The target is a glycosyltransferase 2-like domain-containing protein from Caudoviricetes, the tailed bacteriophages, and the sequence used here may be only one domain of it. Proteins of this family typically transfer a sugar from an activated donor to an acceptor.

Target sequence: MPRISICVPVYEMKNGNSEKFLVEYFSNLIHQTYKDFDVIVSDQDSSPKLKNICGVFSSVLNIKYYENISPIKTAANNVNNAIRNATGDIIKLLYMDDFFVDVYALQKLSDAFDQNEGKWLICGFTHCDQERTNFYDTRIPWFGNKYVNGDNTTGNPSTYAVRKKYALEMDENLLWLVDGEYFYRSYFHYGDPIIIQDTLVAFREHQDSAFLDSKYRELDSKERQYCINKYKNYK

The binder is a minibinder of 75 residues, built largely from helices, two of which face the target.

Starting binder sequence: MKKDRKLSKDDKEDKIELFKLILETLKADFVRDLFRIVFPDLSPEERKKEAKKFYEDFIKKFPKLIKKIEKELFE

Co-folded model of the target and the binder:
Amino acid sequence: MPRISICVPVYEMKNGNSEKFLVEYFSNLIHQTYKDFDVIVSDQDSSPKLKNICGVFSSVLNIKYYENISPIKTAANNVNNAIRNATGDIIKLLYMDDFFVDVYALQKLSDAFDQNEGKWLICGFTHCDQERTNFYDTRIPWFGNKYVNGDNTTGNPSTYAVRKKYALEMDENLLWLVDGEYFYRSYFHYGDPIIIQDTLVAFREHQDSAFLDSKYRELDSKERQYCINKYKNYK
Amino acid sequence: MKKDRKLSKDDKEDKIELFKLILETLKADFVRDLFRIVFPDLSPEERKKEAKKFYEDFIKKFPKLIKKIEKELFE
């Protein structure tokens, strides 16, 4: 069994970028100096093209491909399907449009869990354009009370890792604020995360990003109220 | 149902375009990451050693990927 299971929810993006991003994703993973990992792919759309890419790269990566068979498919239940199928001692979330900034990222992740007893981890992150040529807005994550209101200071779950026995599932009632709620619940149950201040991941900015979709933005007010209600009686 | 049948011309063209994408990506990323191994955290001697390990790992994996592509195109 691998030490690290990298969990990647995949889907077919409207502008046709999914194939390119997944090929780049696996190319990025091939180049990691740390080798004791598998990749758990959960496919929202049962895409023949994305499945074929997984098949090709299975020659050089330990890839396990699953279709998301949930009756009502959401981003949250696609992530949860990947987590449920992971067998590594560490679960590392990394979205299909994001990538590790250098070849040492997984080694640094592995070392951080060896050197610290914390149950979960977040790391430094940056942003880049769609072509991965310009990097900007580098941040070190931090955690504060604003999460109860849905604010998120830790980036997206591509910064997140957890020891398998403490892995939580995402709240499948959320479509827009799912990431912030997930980090907050991790903090509430397990306290402060291990923080890697080095930049390990890059978030790709592109036309298919969920935060650009007006359908999801319309949910912001409703989901903030949901989170406030969820946690006002939470002990 | 197209299971177990010869690929159409459109399906074959789609596979060729996919494999072009894979090969171009691997080439570009190999070059980029090889150069990025030159980081200030390592001595020049350590960087040279790490670059050699990176190159050797790629050379070991690349033929396996090519063989898989050959099977998808011709089998």

The site on the target consists mainly of two helical stretches, one running from K20 to H31 and the other from N52 to V60, with Y104 in a further helix. Loop residues K35, V101, V103 and R132 lie around them. Its character is mixed. The target's V23, I53, V56, F57 and V60 offer a greasy surface, whereas its K20, K35 and R132 bring positive charge to the edges.

The starting binder meets this surface with both helices. From its first helix, L18, L21 and I22 lie against the target's nonpolar residues, L26 rests on S27, and D29 pairs with R132. From its second helix, D57 forms a salt bridge with the target's K35, and L65 covers V56, F57 and V60. All the structures and binding effects described here are calculated, not measured, and would need experiments to confirm them. Each variant below is compared with the running best, which at the outset is the starting binder.

The first variant carries I22Q, in the middle of the binder's first helix. Once I22Q is in the sequence, predicted affinity is far lower, and the running best stays as it is. In the running best, I22 sits against the target's V23 and F57, both nonpolar. With Q22 the model no longer places the binder confidently, so no new contacts can be read. A likely reason is that glutamine brings a polar group to a surface that offers it only greasy neighbours.

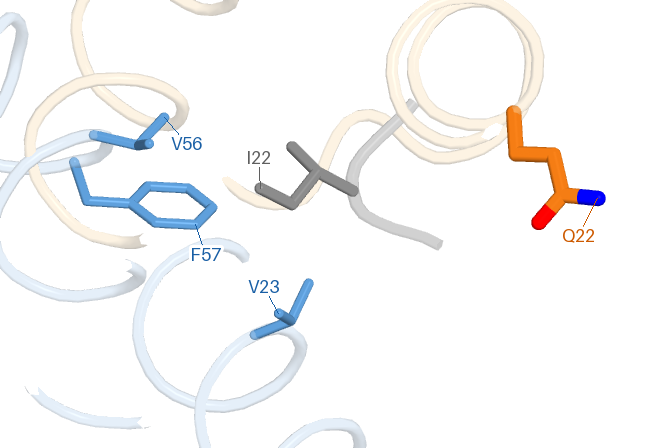
Close-up of I22Q laid onto the earlier design's pose, with the old side chain in gray, the new one in orange and the target's V23, V56 and F57 in blue. These views use one predicted model apiece and draw its polar contacts as dashes; some don't hold up in repeat predictions, and the text doesn't count them.

The next variant carries L26V, one helical turn further along the same helix. L26V seems to enhance affinity, as far as the prediction goes, and it becomes part of the running best. L26 touches only the target's S27. The smaller V26 contacts S27, I30 and F57, and its backbone hydrogen-bonds to H31. Other binder residues shift too: the F30 backbone gains a hydrogen bond to H31, F54 reaches V103 and F58 reaches H31, while D33 and R36 lose their hydrogen bonds to H31 and the V101 backbone. The shorter side chain may let the helix settle closer, though this is an inference.

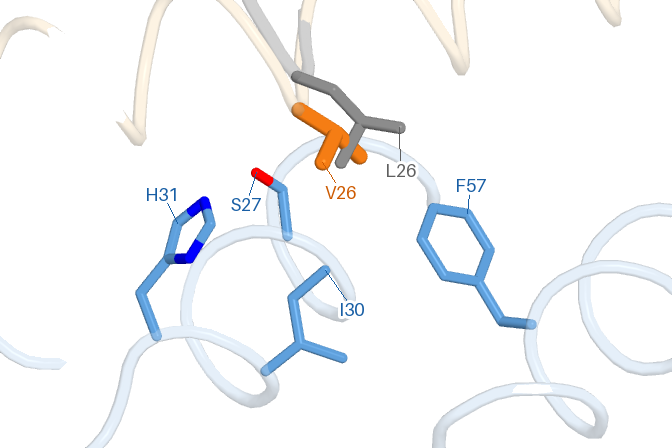
Close-up of L26V, with the target's S27, I30, H31 and F57 drawn.

F30M replaces an aromatic residue of the first helix with a flexible, sulfur-containing one. Once F30M is introduced, the modelled interaction between this binder and the target weakens greatly, and the replacement is not kept. The one contact listed for F30 is a hydrogen bond from its backbone to the target's H31, which a change of side chain need not remove. With M30, however, the complex is no longer placed with confidence. The contacts do not explain so large a loss; the missing aromatic ring may matter in a way they do not show.

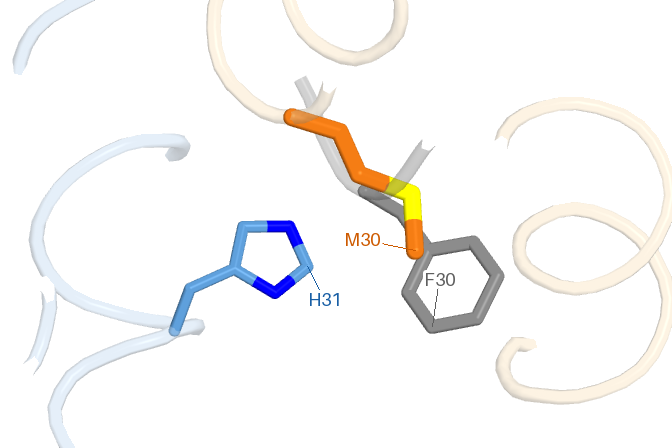
Close-up of F30M, with the target's H31 drawn.

D29H alters the neighbouring position, where the binder presents an acid. Should the binder carry D29H, its affinity for the target is predicted to fall steeply, so D29 is retained. In the running best, D29 hydrogen-bonds to the target's S27 and forms a salt bridge with its R132. No reliable pose remains with H29. Histidine lacks the negative charge that answers R132, which probably accounts for at least part of the loss.

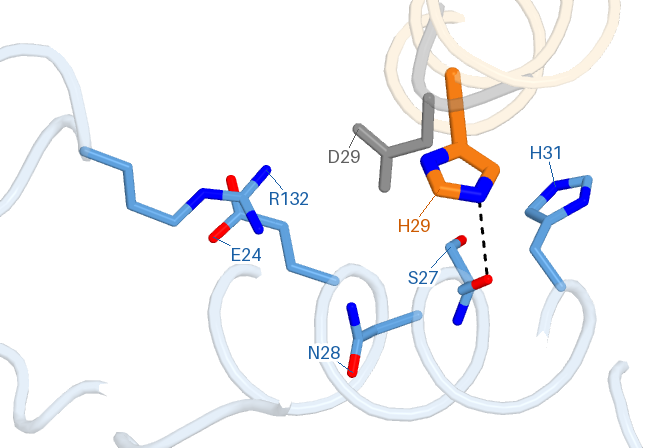
Close-up of D29H, with the target's E24, S27, N28, H31 and R132 drawn.

K61R exchanges one basic residue for another on the second helix. With K61R, the binder is expected to bind the target about as before, and the running best does not change. K61 hydrogen-bonds to the backbone of the target's I30 and lies against V60, despite having the like-charged K35 nearby. R61 keeps all of this and adds a hydrogen bond to the V60 backbone, while F19 elsewhere in the binder loses its contact with V56. The retained positive charge and long side chain fit the level result.

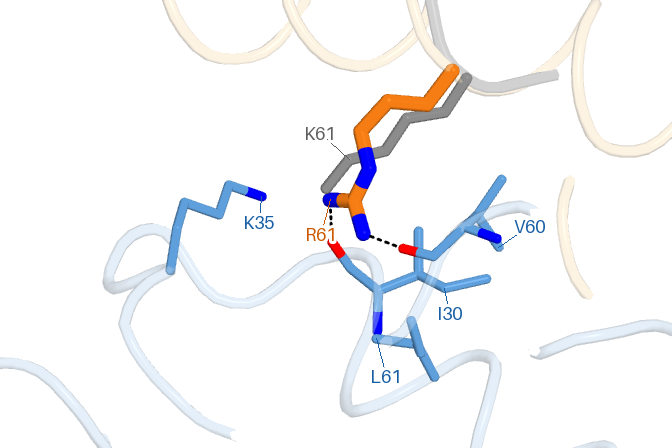
Close-up of K61R, with the target's I30, K35, V60 and L61 drawn.

P40S falls in the loop between the binder's two interface helices. Binding to the target after P40S is predicted to be improved, tentatively, and the replacement joins L26V in the running best. Neither P40 nor S40 makes a steady contact with the target, and the one listed change is a loss, that of the contact between the binder's F39 and the target's Y104. The contacts therefore do not explain the gain. An effect on the loop itself is possible, but nothing here demonstrates it.

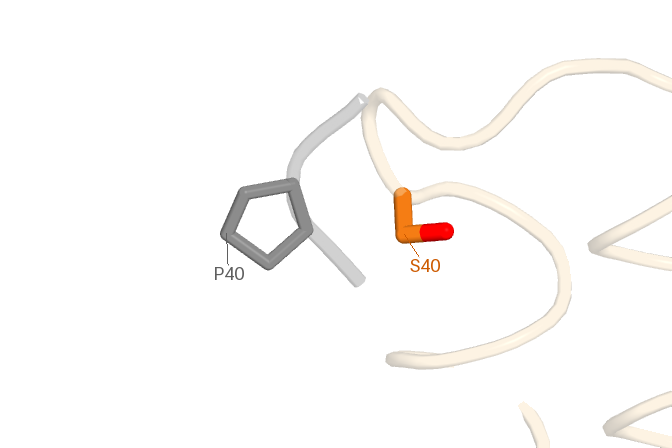
Close-up of P40S, with the old binder laid onto the new pose and no target residue near enough to be drawn.

F54L trades an aromatic side chain for a smaller aliphatic one on the second helix. Once F54L is in the sequence, predicted affinity is essentially unchanged, and F54 stays. F54 lies against the target's H31 and V103; L54 keeps H31 but gives up V103. Around it, V26 gains I30, E50 gains Y104 and D57 gains a hydrogen bond to H31, while the backbones of V26 and F30 lose theirs to the same residue. Leucine still supplies a nonpolar surface, which may be enough at this position.

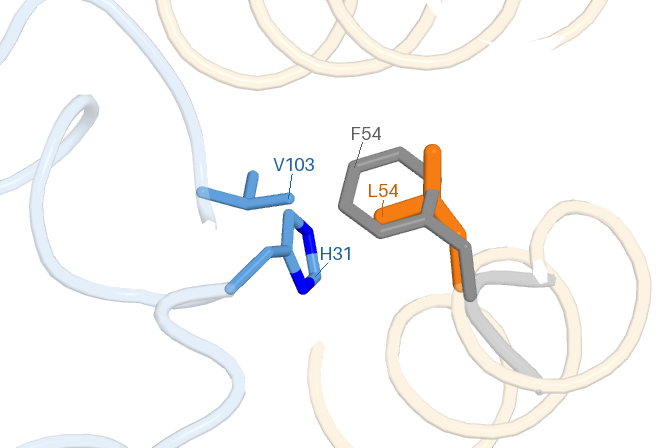
Close-up of F54L, with the target's H31 and V103 drawn.

L18M is a conservative change near the start of the binder's contact surface. L18M seems to leave predicted affinity intact, and L18 is kept. L18 rests against the target's I53, and M18 does the same while also touching N52. Both side chains are nonpolar and similar in size, which is consistent with so small an effect.

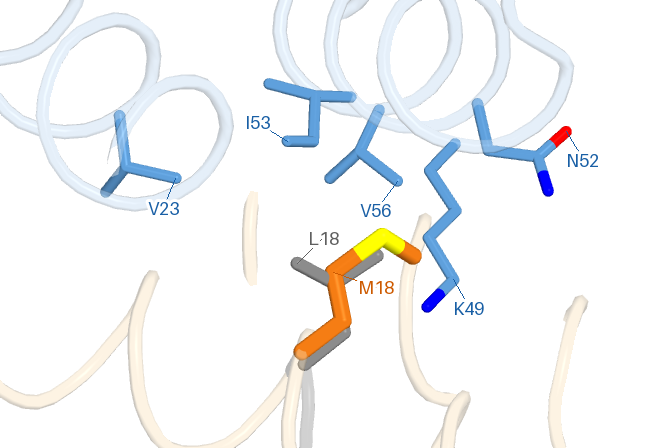
Close-up of L18M, with the target's V23, K49, N52, I53 and V56 drawn.

E50D shortens an acidic side chain at the edge of the interface. Once E50D is introduced, the modelled interaction between this binder and the target persists unaltered, and E50 remains. E50 makes only slight contact with the target's Y104. D50 hydrogen-bonds to that tyrosine and lies against it, and the binder's L42 also reaches it, but F19 loses V56. The added contacts at Y104 bring no predicted gain, perhaps because the loss at V56 offsets them.

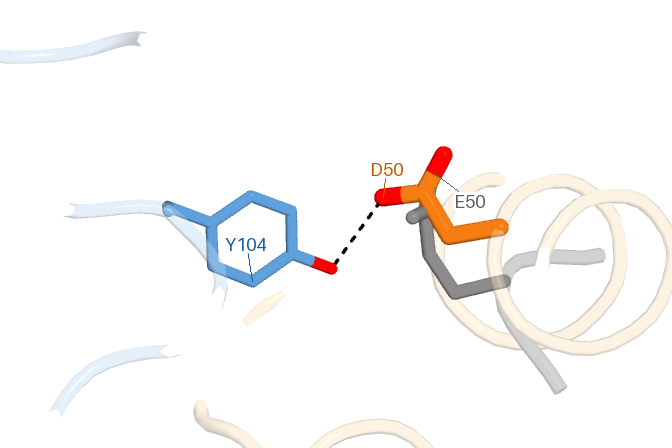
Close-up of E50D, with the target's Y104 drawn.

R32V removes a positive charge from the first helix. Should the binder carry R32V, its affinity for the target is predicted to hold steady, and the running best stands. R32 sits near the target's R132, a pairing of like charges that would be expected to cost something. V32 makes no steady contact at all. Removing the apparent clash brings no visible benefit, so it probably carries little weight.

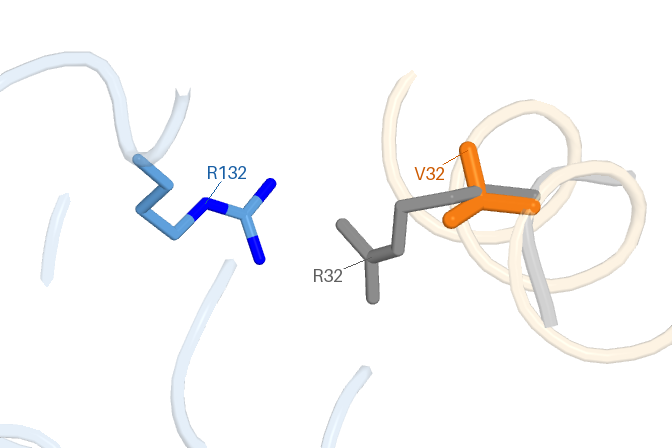
Close-up of R32V, with the target's R132 drawn.

D57N turns an acid on the second helix into its neutral amide. Carrying D57N, the binder is predicted to bind the target much as before, and D57 is retained. D57 forms a salt bridge with the target's K35. N57 instead hydrogen-bonds to K35 and to the backbone of I30. These polar contacts may make up for the lost charge pairing.

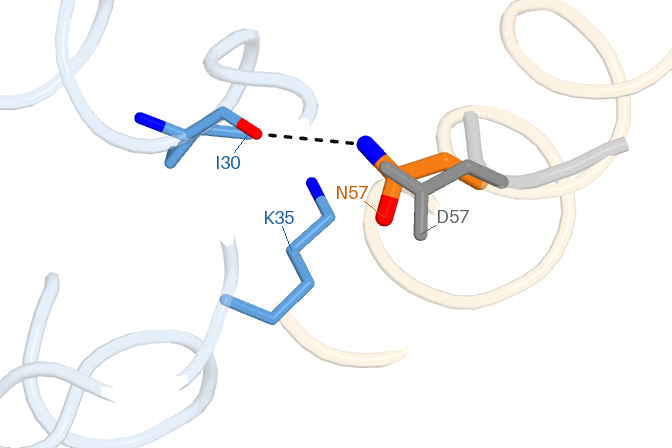
Close-up of D57N, with the target's I30 and K35 drawn.

R32D returns to position 32 and reverses the charge. Binding to the target after R32D is predicted to be unchanged, tentatively, and R32 stays in the running best. An acid near the target's R132 might be expected to form a salt bridge, yet D32 makes no steady contact. Together with R32V, this suggests that the position lies too far out for its charge to count for much.

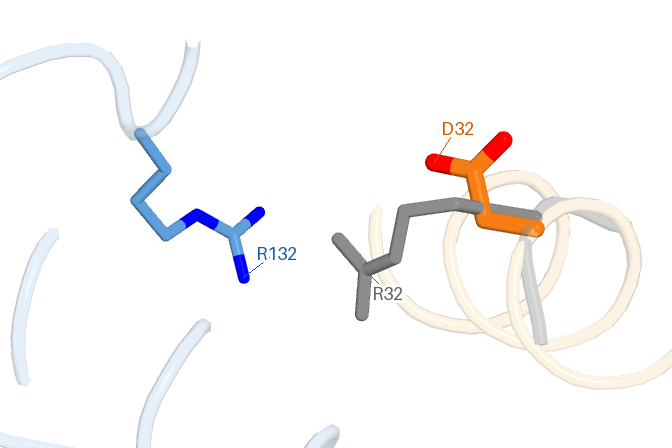
Close-up of R32D, with the target's R132 drawn.

D57Q tests a longer amide at position 57. Once D57Q is in the sequence, affinity is predicted to remain about the same, and again D57 is kept. Q57 hydrogen-bonds to the target's K35 and to the I30 backbone, as N57 does, and also lies against K35. The hydrogen bond from the F30 backbone to H31 disappears. As with asparagine, polar contacts seem able to stand in for the salt bridge.

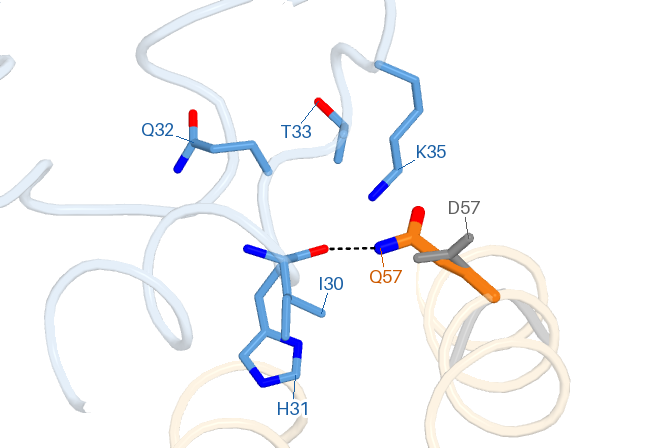
Close-up of D57Q, with the target's I30, H31, Q32, T33 and K35 drawn.

L21I changes the shape of a nonpolar side chain on the first helix while keeping its size. L21I seems to leave affinity intact, by the model's estimate, and L21 remains. L21 lies against the target's K20 and V23, whereas I21 only grazes V23. The thinner contact has no visible cost, so this position probably contributes modestly.

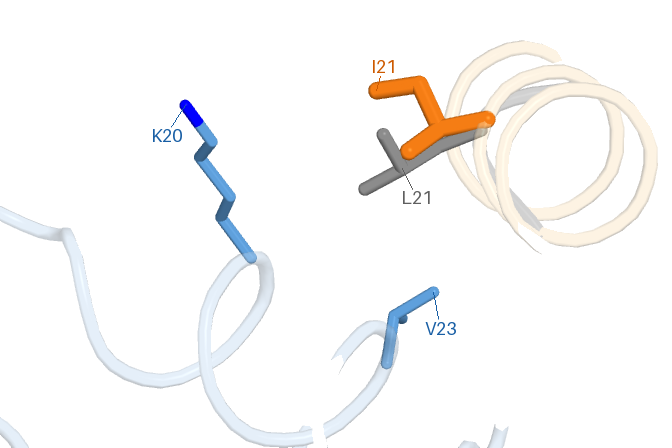
Close-up of L21I, with the target's K20 and V23 drawn.

R36M replaces a charged side chain with a nonpolar one toward the end of the first helix. Once R36M is introduced, the interaction between this binder and the target is predicted to persist unaltered, and R36 is kept. R36 hydrogen-bonds to the backbone of the target's V101; M36 gives that up and rests against D102 instead. One modest contact appears to stand in for another.

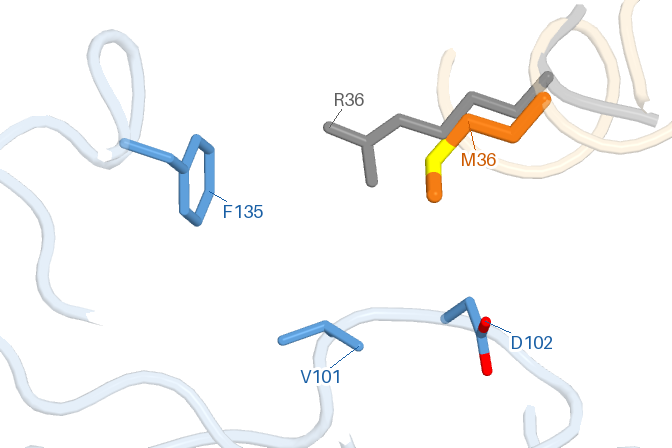
Close-up of R36M, with the target's V101, D102 and F135 drawn.

F30L revisits position 30 with a branched aliphatic residue. Should the binder carry F30L, its affinity for the target is predicted to fall, and F30 stays. L30 scarcely meets the target's H31 and lacks the backbone hydrogen bond seen with F30. V26 also loses its contact with S27 and its backbone hydrogen bond to H31, and F58 loses H31, while D33 gains a hydrogen bond to that histidine. Neither leucine nor methionine replaces phenylalanine without loss, which suggests that the aromatic ring is useful here.

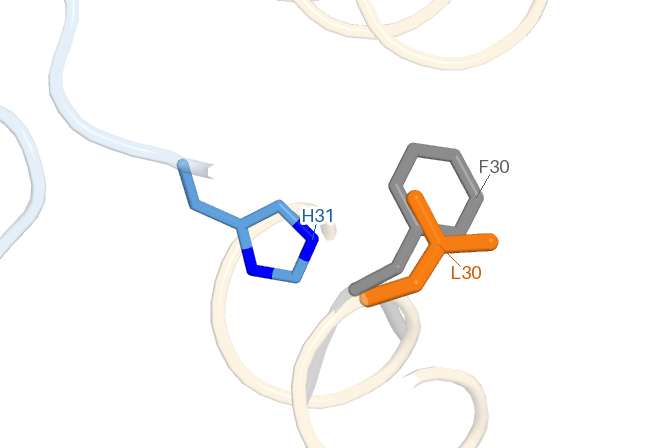
Close-up of F30L, with the target's H31 drawn.

The overall best design is therefore the starting binder with L26V and P40S, and it is predicted to bind far better than the start.

Final binder sequence: MKKDRKLSKDDKEDKIELFKLILETVKADFVRDLFRIVFSDLSPEERKKEAKKFYEDFIKKFPKLIKKIEKELFE

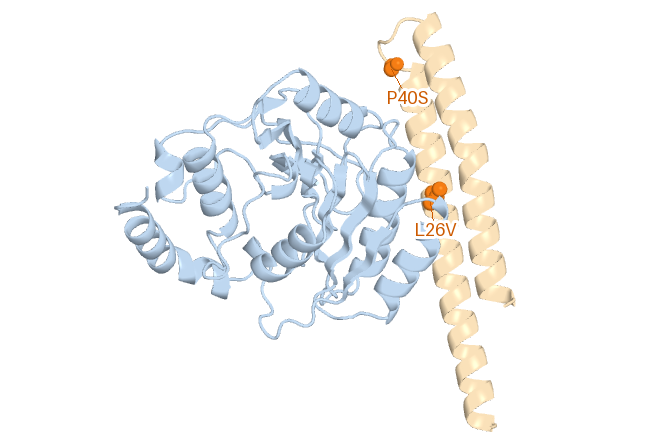
The whole final complex, with the target in pale blue, the binder in pale orange and the side chains that differ from the start shown as orange spheres.

Taken together, the predictions favor a binder that sets a nonpolar helix face against the target's V23, I53, V56 and F57. Position 22 should stay greasy, since glutamine there is heavily penalized, while positions 18 and 21 accept another nonpolar side chain of similar size. Position 26 favors the compact valine over leucine, next to S27, F57 and H31. Position 30 calls for phenylalanine: both aliphatic replacements cost affinity in the model, although the listed contacts only partly show why. Position 29 favors an acid facing the target's R132, and losing that charge is best avoided, though only histidine has been tried.

On the second helix, position 54 needs a nonpolar side chain near H31, aromatic or not. Position 57 needs a polar partner for K35, and either an acid or an amide serves. Position 61 accepts either long basic residue beside V60. Positions 32 and 36 are permissive toward the replacements tried, so they offer room for changes made for other reasons. Serine is favored over proline at position 40, but with no contact to account for it, that preference is better treated as an observation about this binder than as a rule for the target.